The target is a transcriptional regulator from Nostocales, or possibly one domain of it. Its site spans helices, strands and the loops between them.

Target sequence: MPKKFTRHTPADHSSQCLQYLKRCGGSARLCNISFGLSVVQTLVNRKLVKVSNKGAGFYVELEELIS

The binder is a 126-residue nanobody with three binding loops, CDR1, CDR2 and CDR3.

Starting design: QVQLQESGGGLVQAGGSLRLSCAASGNISSFHGLGWYRQAPGKERELVASIILGTAIYYADSVKGRFTISRDNAKNTVYLQMNSLKPEDTAVYYCAALESDPITFRSPDDIPYDYWGQGTQVTVSS

Modelled complex:
């Protein structure tokens, strides 16, 4: 019954990370995200966020859905 | 344990081109970061180019417009295409990969890469 995690995993925390980004207005600095890179990578692979280098650092931004 | 092996170095005249390859023993799509570093004699190792999370690309100012980083996931290989080579590009070039899951790095220069290749020599003659 392994409910204890010592760090975030992609499957457990992807929706939490998305909610955090939404609370930040859709964008946050990568260094301010408390989720691991594996969670962010999962969101990039699912095309829900993108990561860019904006001179002052890396940013994670919500992808808009194409309507 | 992931192993990285660089190849494609050599002697080339200024203005010439080389393509470096870095073959990985693991699946490179699982790495959060991939990068190329170089170190010239008597100098500190410097970041040349990187790909973070498959989408965020960085180039050092000294190589912008001349070098291109890319990867081929099917071949588990990272490339550095080097064009318009200059004598100051002479160095040992190292491939690096990030597999661990750090959450504290802020810029391309402070990524704590887990694996490093042995290096390949690039010598650019004038």
């Amino acid at each position: 019954m392994p409910k204890k995690f010592t760090r975030h995993t992609p499957a457990d925390h992807s929706s939490q990370c998305l909610q955090y980004l939404k609370r930040c207005g859709g964008s946050a600095r990568l260094c301010n995200i408390s989720f691991g890179l594996s969670v962010v990578q999962t969101l990039v692979n699912r095309k829900l966020v993108k990561v860019s280098n904006k001179g002052a650092g890396f940013y994670v931004e919500l992808e808009e859905l194409i309507s | 344990q992931v192993q990285l092996q660089e190849s494609g170095g050599g002697l080339v005249q200024a203005g010439g081109s080389l393509r470096l390859s870095c073959a990985a023993s693991g699946n490179i799509s699982s790495f959060h970061g991939l990068g190329w570093y170089r170190q010239a004699p008597g100098k500190e190792r410097e970041l040349v180019a990187s790909i973070i999370l498959g989408t965020a690309i960085y180039y050092a100012d000294s190589v912008k417009g001349r070098f291109t980083i890319s990867r081929d996931n099917a071949k588990n290989t990272v490339y550095l295409q080097m064009n318009s080579l200059k004598p100051e590009d002479t160095a040992v070039y190292y491939c690096a990969a990030l597999e661990s899951d750090p959450i504290t790095f802020r810029s391309p220069d402070d990524i704590p890469y887990d694996y490093w290749g042995q290096g390949t020599q690039v010598t650019v003659s004038s």

Residues are numbered sequentially along each chain, not by an antibody scheme. The target's site includes helical Leu30, Cys31, Leu37, Ser38, Val40, Gln41 and Val44, strand residues Val51, Ser52, Asn53 and Phe58, and loop residues such as Ile33 and Gly36. All structures and outcomes here are computed, and none is measured experimentally.

## Mutant 1

Q: What happens on changing the binder's histidine 32 to phenylalanine, in CDR1?

A: The mutation is computed to be unfavorable, so the starting design remains the running best. His32 rests against target Leu37 and Ser38. The mutant cannot be placed reliably on the target, leaving no new contacts to explain the result.

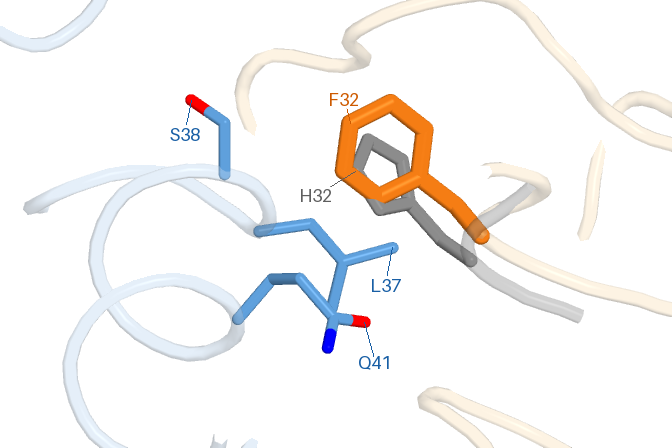
Histidine 32 (gray) to phenylalanine (orange), with target Leu37, Ser38 and Gln41 (blue). These views use one predicted model apiece and draw its polar contacts as dashes; the text goes by what most predictions agree on, which may be fewer bonds.

## Mutant 2

Q: How does proline 102 to valine, in CDR3, fare?

A: It outperforms the start in silico and becomes the running best. Pro102 lies against target Leu37, whereas valine has no lasting contact. However, binder Asp101 trades packing on Leu37 for a hydrogen bond between their backbones, and binder Ile103 moves from target Ser34 to Leu30 and Ile33. Removing proline's rigid ring may let these neighbors settle better.

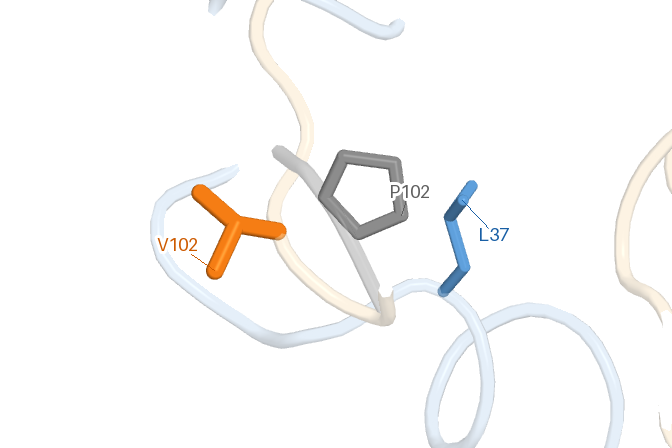
Proline 102 to valine, with target Leu37.

## Mutant 3

Q: What about histidine 32 to tyrosine, in CDR1?

A: This is predicted to boost binding and is kept. Tyrosine retains histidine's contacts with target Leu37 and Ser38 and adds Gln41. A ring with a polar tip may suit this partly polar patch, although the purely nonpolar phenylalanine was tried only before Val102 was present.

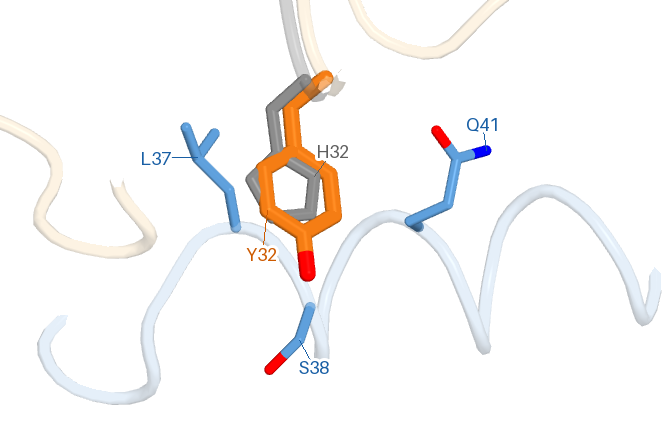
Histidine 32 to tyrosine, with target Leu37, Ser38 and Gln41.

## Mutant 4

Q: What follows from leucine 53 to glycine in CDR2, with leucine 98 to aspartate in CDR3?

A: The mutant is predicted to bind far more weakly and is dropped. Binder Leu53 nestles among target Leu37, Val40, Gln41 and Val51, while Leu98 only grazes Leu37. Emptying that largely hydrophobic patch is a plausible cause, but the mutant has no dependable modelled position, and neither mutation is tested alone.

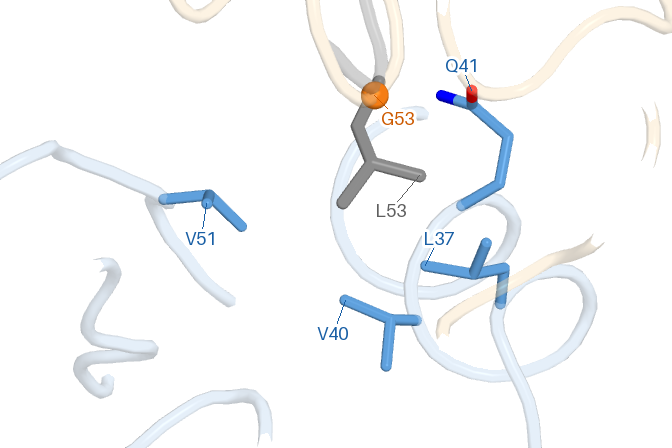
Leucine 53 to glycine, overlaid on the earlier design's pose, with target Leu37, Val40, Gln41 and Val51.

## Mutant 5

Q: What follows from isoleucine 52 to leucine in CDR2, with serine 107 to threonine in CDR3?

A: The pair is computed to be favorable, and both join the running best. Leu52 sits against target Phe58, as isoleucine does. Thr107 keeps serine's faint contacts with target Gly57 and Phe58 and also brushes target Ala56. The fit around Phe58 may improve, but neither mutation can take the credit alone.

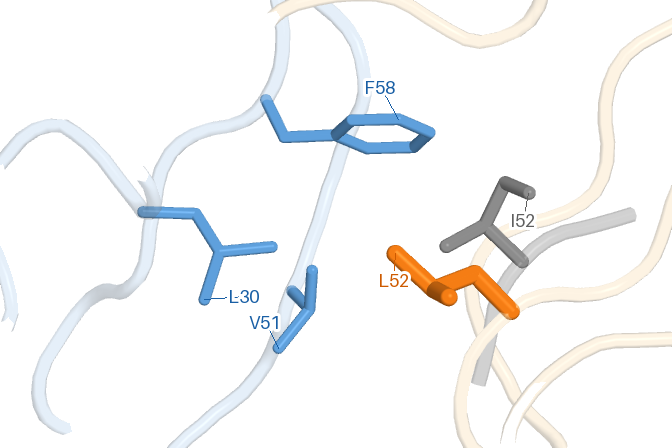
Isoleucine 52 to leucine, with target Leu30, Val51 and Phe58.

## Mutant 6

Q: How does isoleucine 103 to glutamine, in CDR3, compare?

A: It is predicted to diminish binding, so Ile103 stays. Isoleucine packs against target Leu30 and Leu37. Glutamine keeps Leu37 and hydrogen bonds to the backbone of target Ile33, but loses Leu30, while the backbone pairing of binder Asp101 with Leu37 disappears. The new polar bond apparently does not repay these losses.

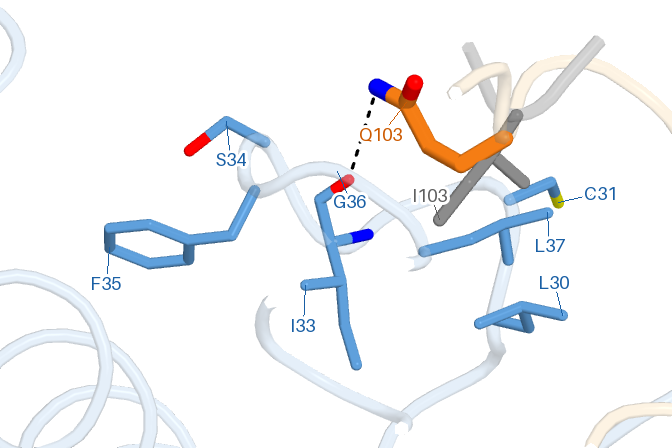
Isoleucine 103 to glutamine, with target residues including Leu30, Ile33 and Leu37.

## Mutant 7

Q: What does tyrosine 113 to phenylalanine do in CDR3?

A: It is predicted to be harmless but no better, and is not kept. Neither ring touches the target consistently, so the hydroxyl probably has little role at the interface.

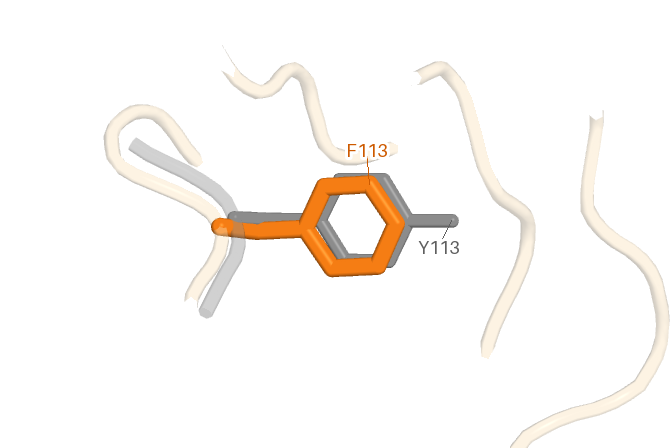
Tyrosine 113 to phenylalanine, with no target residue near enough to draw.

## Mutant 8

Q: What about valine 102 to arginine with phenylalanine 105 to leucine, both in CDR3?

A: The pair is computed to be neutral, and the running best stands. Val102 skims target Leu37, whereas arginine hydrogen bonds to the backbone of target Ser34. Leu105 preserves phenylalanine's contacts with target Leu30, Leu37 and Phe58. Elsewhere, CDR2 gains hydrogen bonds to target Val51 but loses packing on Val44, so gains and losses may cancel.

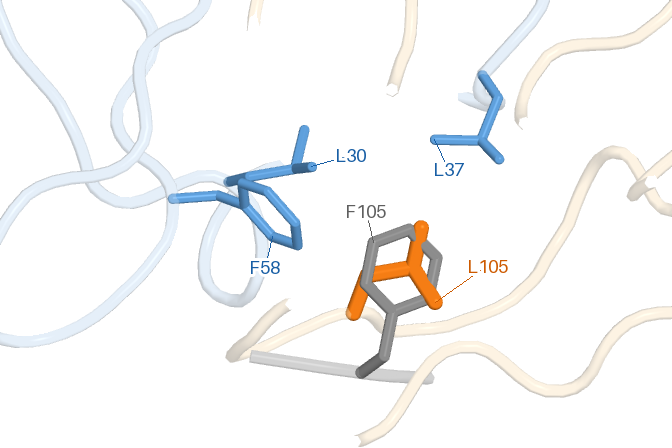
Phenylalanine 105 to leucine, with target Leu30, Leu37 and Phe58.

## Mutant 9

Q: How does tyrosine 32 to glutamate, in CDR1, fare?

A: It underperforms in silico, and Tyr32 stays. Glutamate still reaches target Leu37 and Gln41 but gives up Ser38. It lacks the ring's broad surface, and holding a charge beside a leucine is probably costly.

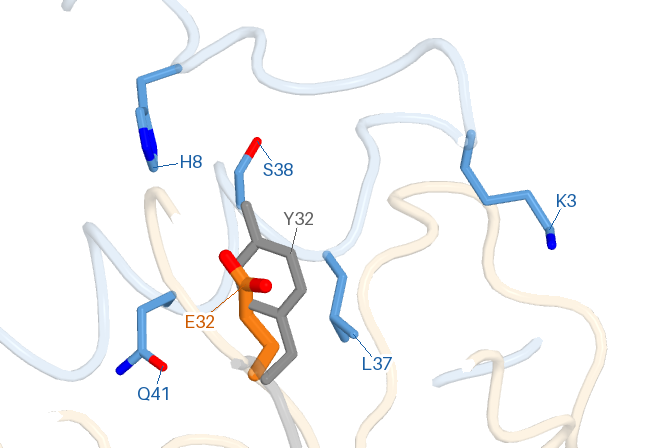
Tyrosine 32 to glutamate, with target residues including Leu37, Ser38 and Gln41.

## Mutant 10

Q: What happens with serine 100 to asparagine plus phenylalanine 105 to tyrosine, both in CDR3?

A: Together they are predicted to be harmful and are discarded. Either residue at binder position 100 only grazes target Leu37. Tyr105 keeps target Phe58 but loses Leu30 and Leu37. A hydroxyl may be unwelcome between those leucines, though a contribution from Asn100 cannot be excluded.

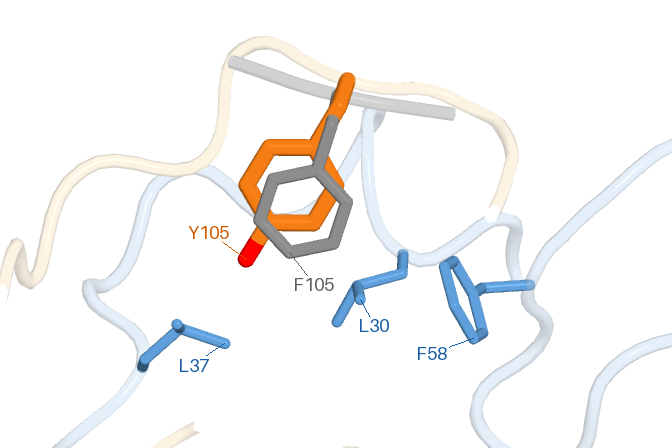
Phenylalanine 105 to tyrosine, with target Leu30, Leu37 and Phe58.

## Mutant 11

Q: What does isoleucine 57 to tyrosine do in CDR2?

A: It roughly matches the running best in silico and is left out. Isoleucine has no stable target contact, and tyrosine just brushes target Asn53. Binder Ala56 gains target Ser52 while binder Thr55 loses Val44, apparently an even trade.

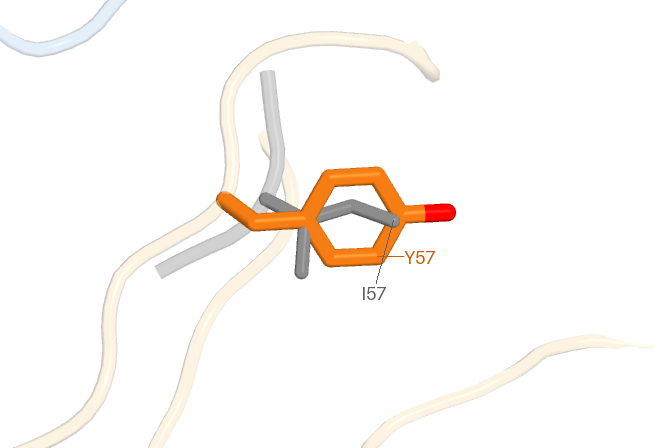
Isoleucine 57 to tyrosine, with no target residue near enough to draw.

## Mutant 12

Q: What about threonine 55 to isoleucine in CDR2, with isoleucine 103 to valine in CDR3?

A: Predicted binding is about the same, and neither is adopted. Ile55 keeps threonine's contact with target Val44 and adds Lys50 and Val51. Val103 retains target Leu37 but exchanges Leu30 for Gly36, and binder Asp101 loses its backbone pairing with Leu37. One loop's gain may offset the other's loss.

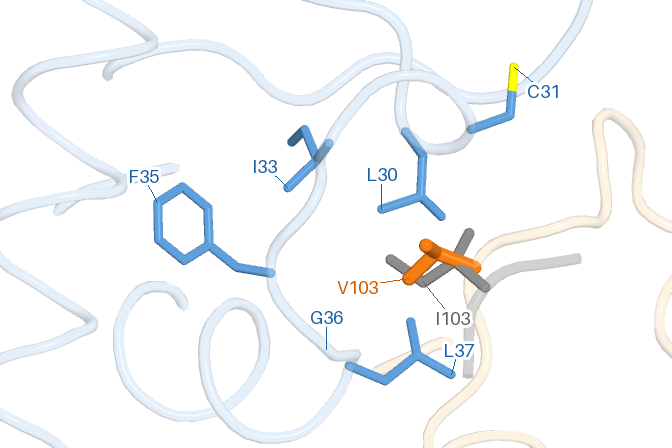
Isoleucine 103 to valine, with target residues including Leu30, Gly36 and Leu37.

## Mutant 13

Q: How does aspartate 110 to glutamate, in CDR3, compare?

A: The mutation is computed to be neutral, so Asp110 remains. The side chain lengthens and keeps its charge, but neither version engages the target steadily.

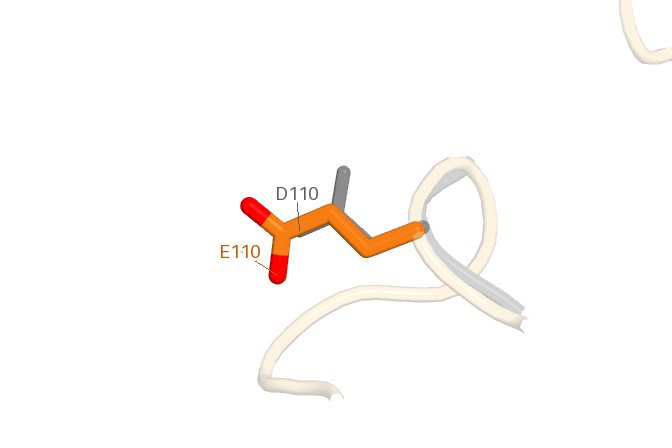
Aspartate 110 to glutamate, with no target residue near enough to draw.

## Mutant 14

Q: What follows from leucine 34 to isoleucine, in CDR1?

A: It is predicted to be harmless, with no gain to carry forward. These hydrophobic isomers differ in branching, and neither makes a lasting target contact.

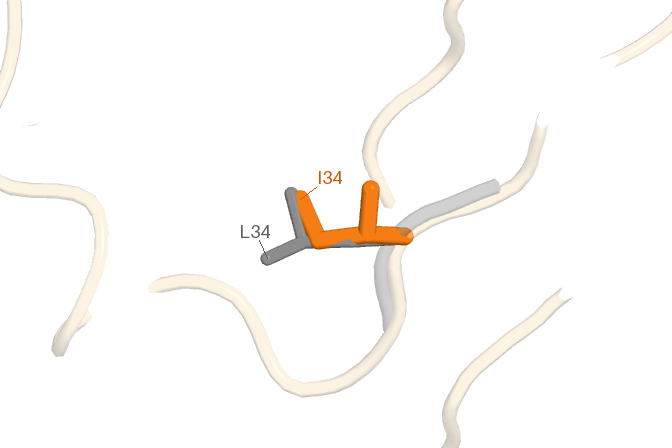
Leucine 34 to isoleucine, with no target residue near enough to draw.

## Mutant 15

Q: What does leucine 53 to tryptophan do in CDR2?

A: It is predicted to diminish binding greatly, so Leu53 stays. Leucine fits among target Leu37, Val40, Gln41 and Val51, and its backbone hydrogen bonds to Gln41. No trustworthy arrangement emerges for the mutant, but the double ring is probably too bulky for this space.

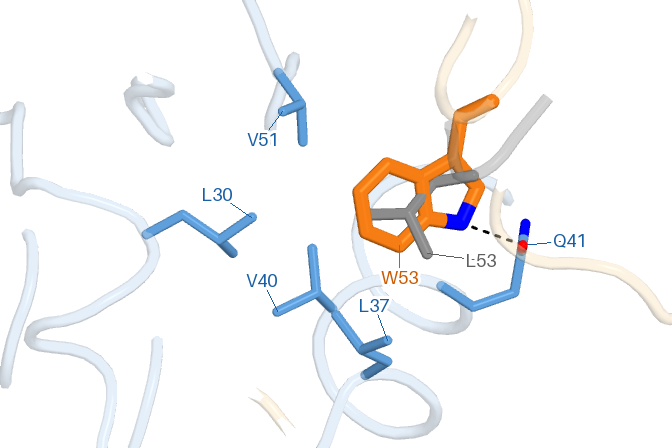
Leucine 53 to tryptophan, with target Leu30, Leu37, Val40, Gln41 and Val51.

## Mutant 16

Q: What happens with glutamate 99 to tyrosine plus arginine 106 to alanine, both in CDR3?

A: The mutant performs about equally in silico and is set aside. Binder position 99 has no persistent contact either way. Like arginine, Ala106 rests on target Cys31 and forms a backbone-to-backbone hydrogen bond with Phe58, suggesting that the long, charged side chain is dispensable.

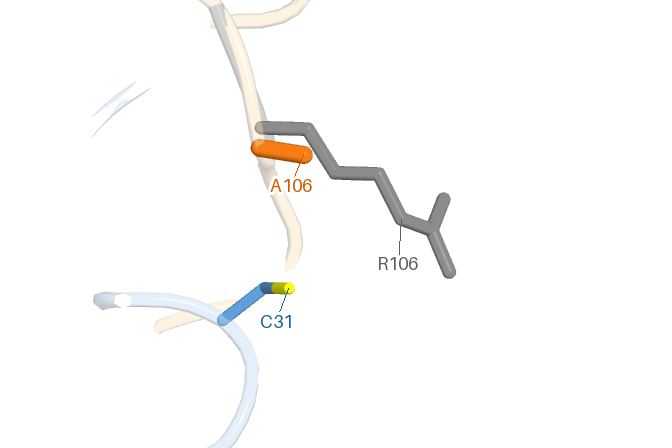
Arginine 106 to alanine, with target Cys31.

## Mutant 17

Q: How does arginine 106 to proline, in CDR3, fare?

A: It is computed to be strongly unfavorable and is rejected. Packing on target Cys31 and the backbone bond to Phe58 give way to glancing contacts, and other contacts shift across CDR2 and CDR3. Unlike arginine and alanine, proline has no backbone amide hydrogen to donate, which, along with its rigidity, may explain the loss.

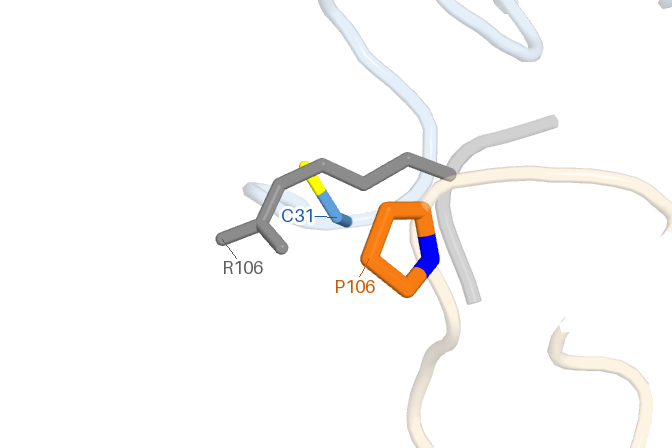
Arginine 106 to proline, with target Cys31.

## Mutant 18

Q: What about leucine 53 to threonine in CDR2, with threonine 107 to valine in CDR3?

A: This mutant is predicted to bind much more weakly and is dropped. Thr53 keeps the backbone bond to target Gln41 and contact with Val51, but no longer packs against Leu37, Val40 or Gln41. Binder position 107 touches the target only lightly before and after. The shorter, more polar residue at 53 is the likelier cause, though it is not tested alone.

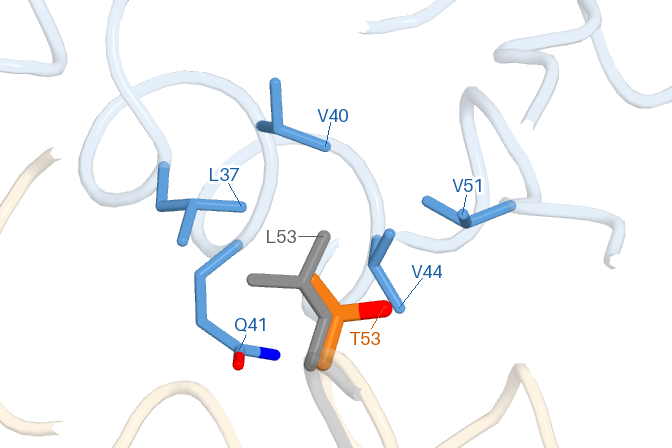
Leucine 53 to threonine, with target Leu37, Val40, Gln41, Val44 and Val51.

## Mutant 19

Q: How does valine 102 to isoleucine, in CDR3, compare?

A: It is computed to be neutral, so Val102 stays. Valine only skims target Leu37 and isoleucine holds no regular contact, so the extra carbon seems to add nothing.

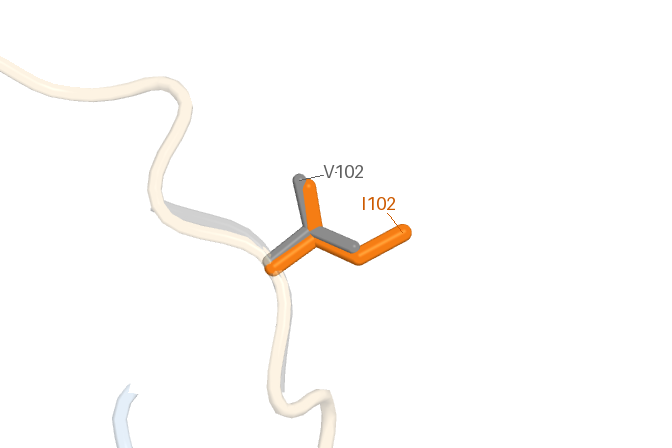
Valine 102 to isoleucine, with no target residue near enough to draw.

## The overall best

Final design: QVQLQESGGGLVQAGGSLRLSCAASGNISSFYGLGWYRQAPGKERELVASILLGTAIYYADSVKGRFTISRDNAKNTVYLQMNSLKPEDTAVYYCAALESDVITFRTPDDIPYDYWGQGTQVTVSS

This design, mutant 5, carries histidine 32 to tyrosine, isoleucine 52 to leucine, proline 102 to valine and serine 107 to threonine. It far outperforms the start in silico, and its interface is predicted with confidence.

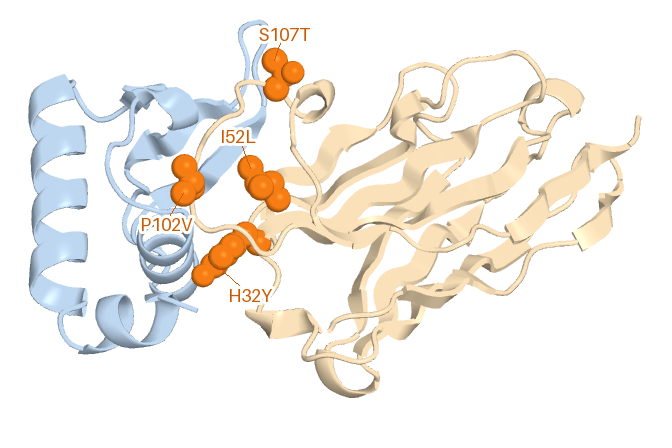
The final complex, with the target pale blue, the binder pale orange and side chains that differ from the start as orange spheres.

## What this target wants

The predictions favor well-sized hydrophobic side chains over target Leu30, Leu37, Val40, Val51 and Phe58. On the binder, that means leucine at 53, isoleucine at 103 and phenylalanine at 105, with Leu52, Pro108 and Ile111 also covering target Phe58. Valine at 103 and leucine at 105 appear tolerable, though each is seen only with another mutation. Tyrosine is the preferred residue tried at 32, beside target Ser38 and Gln41.

The modelled interface also uses the target's backbone. Binder Asp101, never mutated here, hydrogen bonds to target Leu37 and Ser38, and binder position 106 pairs with Phe58 as either arginine or alanine. The predictions argue against proline at 102 or 106, phenylalanine or glutamate at 32, glutamine at 103 and tryptophan at 53. Paired mutations also cast doubt on glycine or threonine at 53 and tyrosine at 105. Mutations with little or no target contact, at binder positions 34, 57, 110 and 113, offer no predicted gain.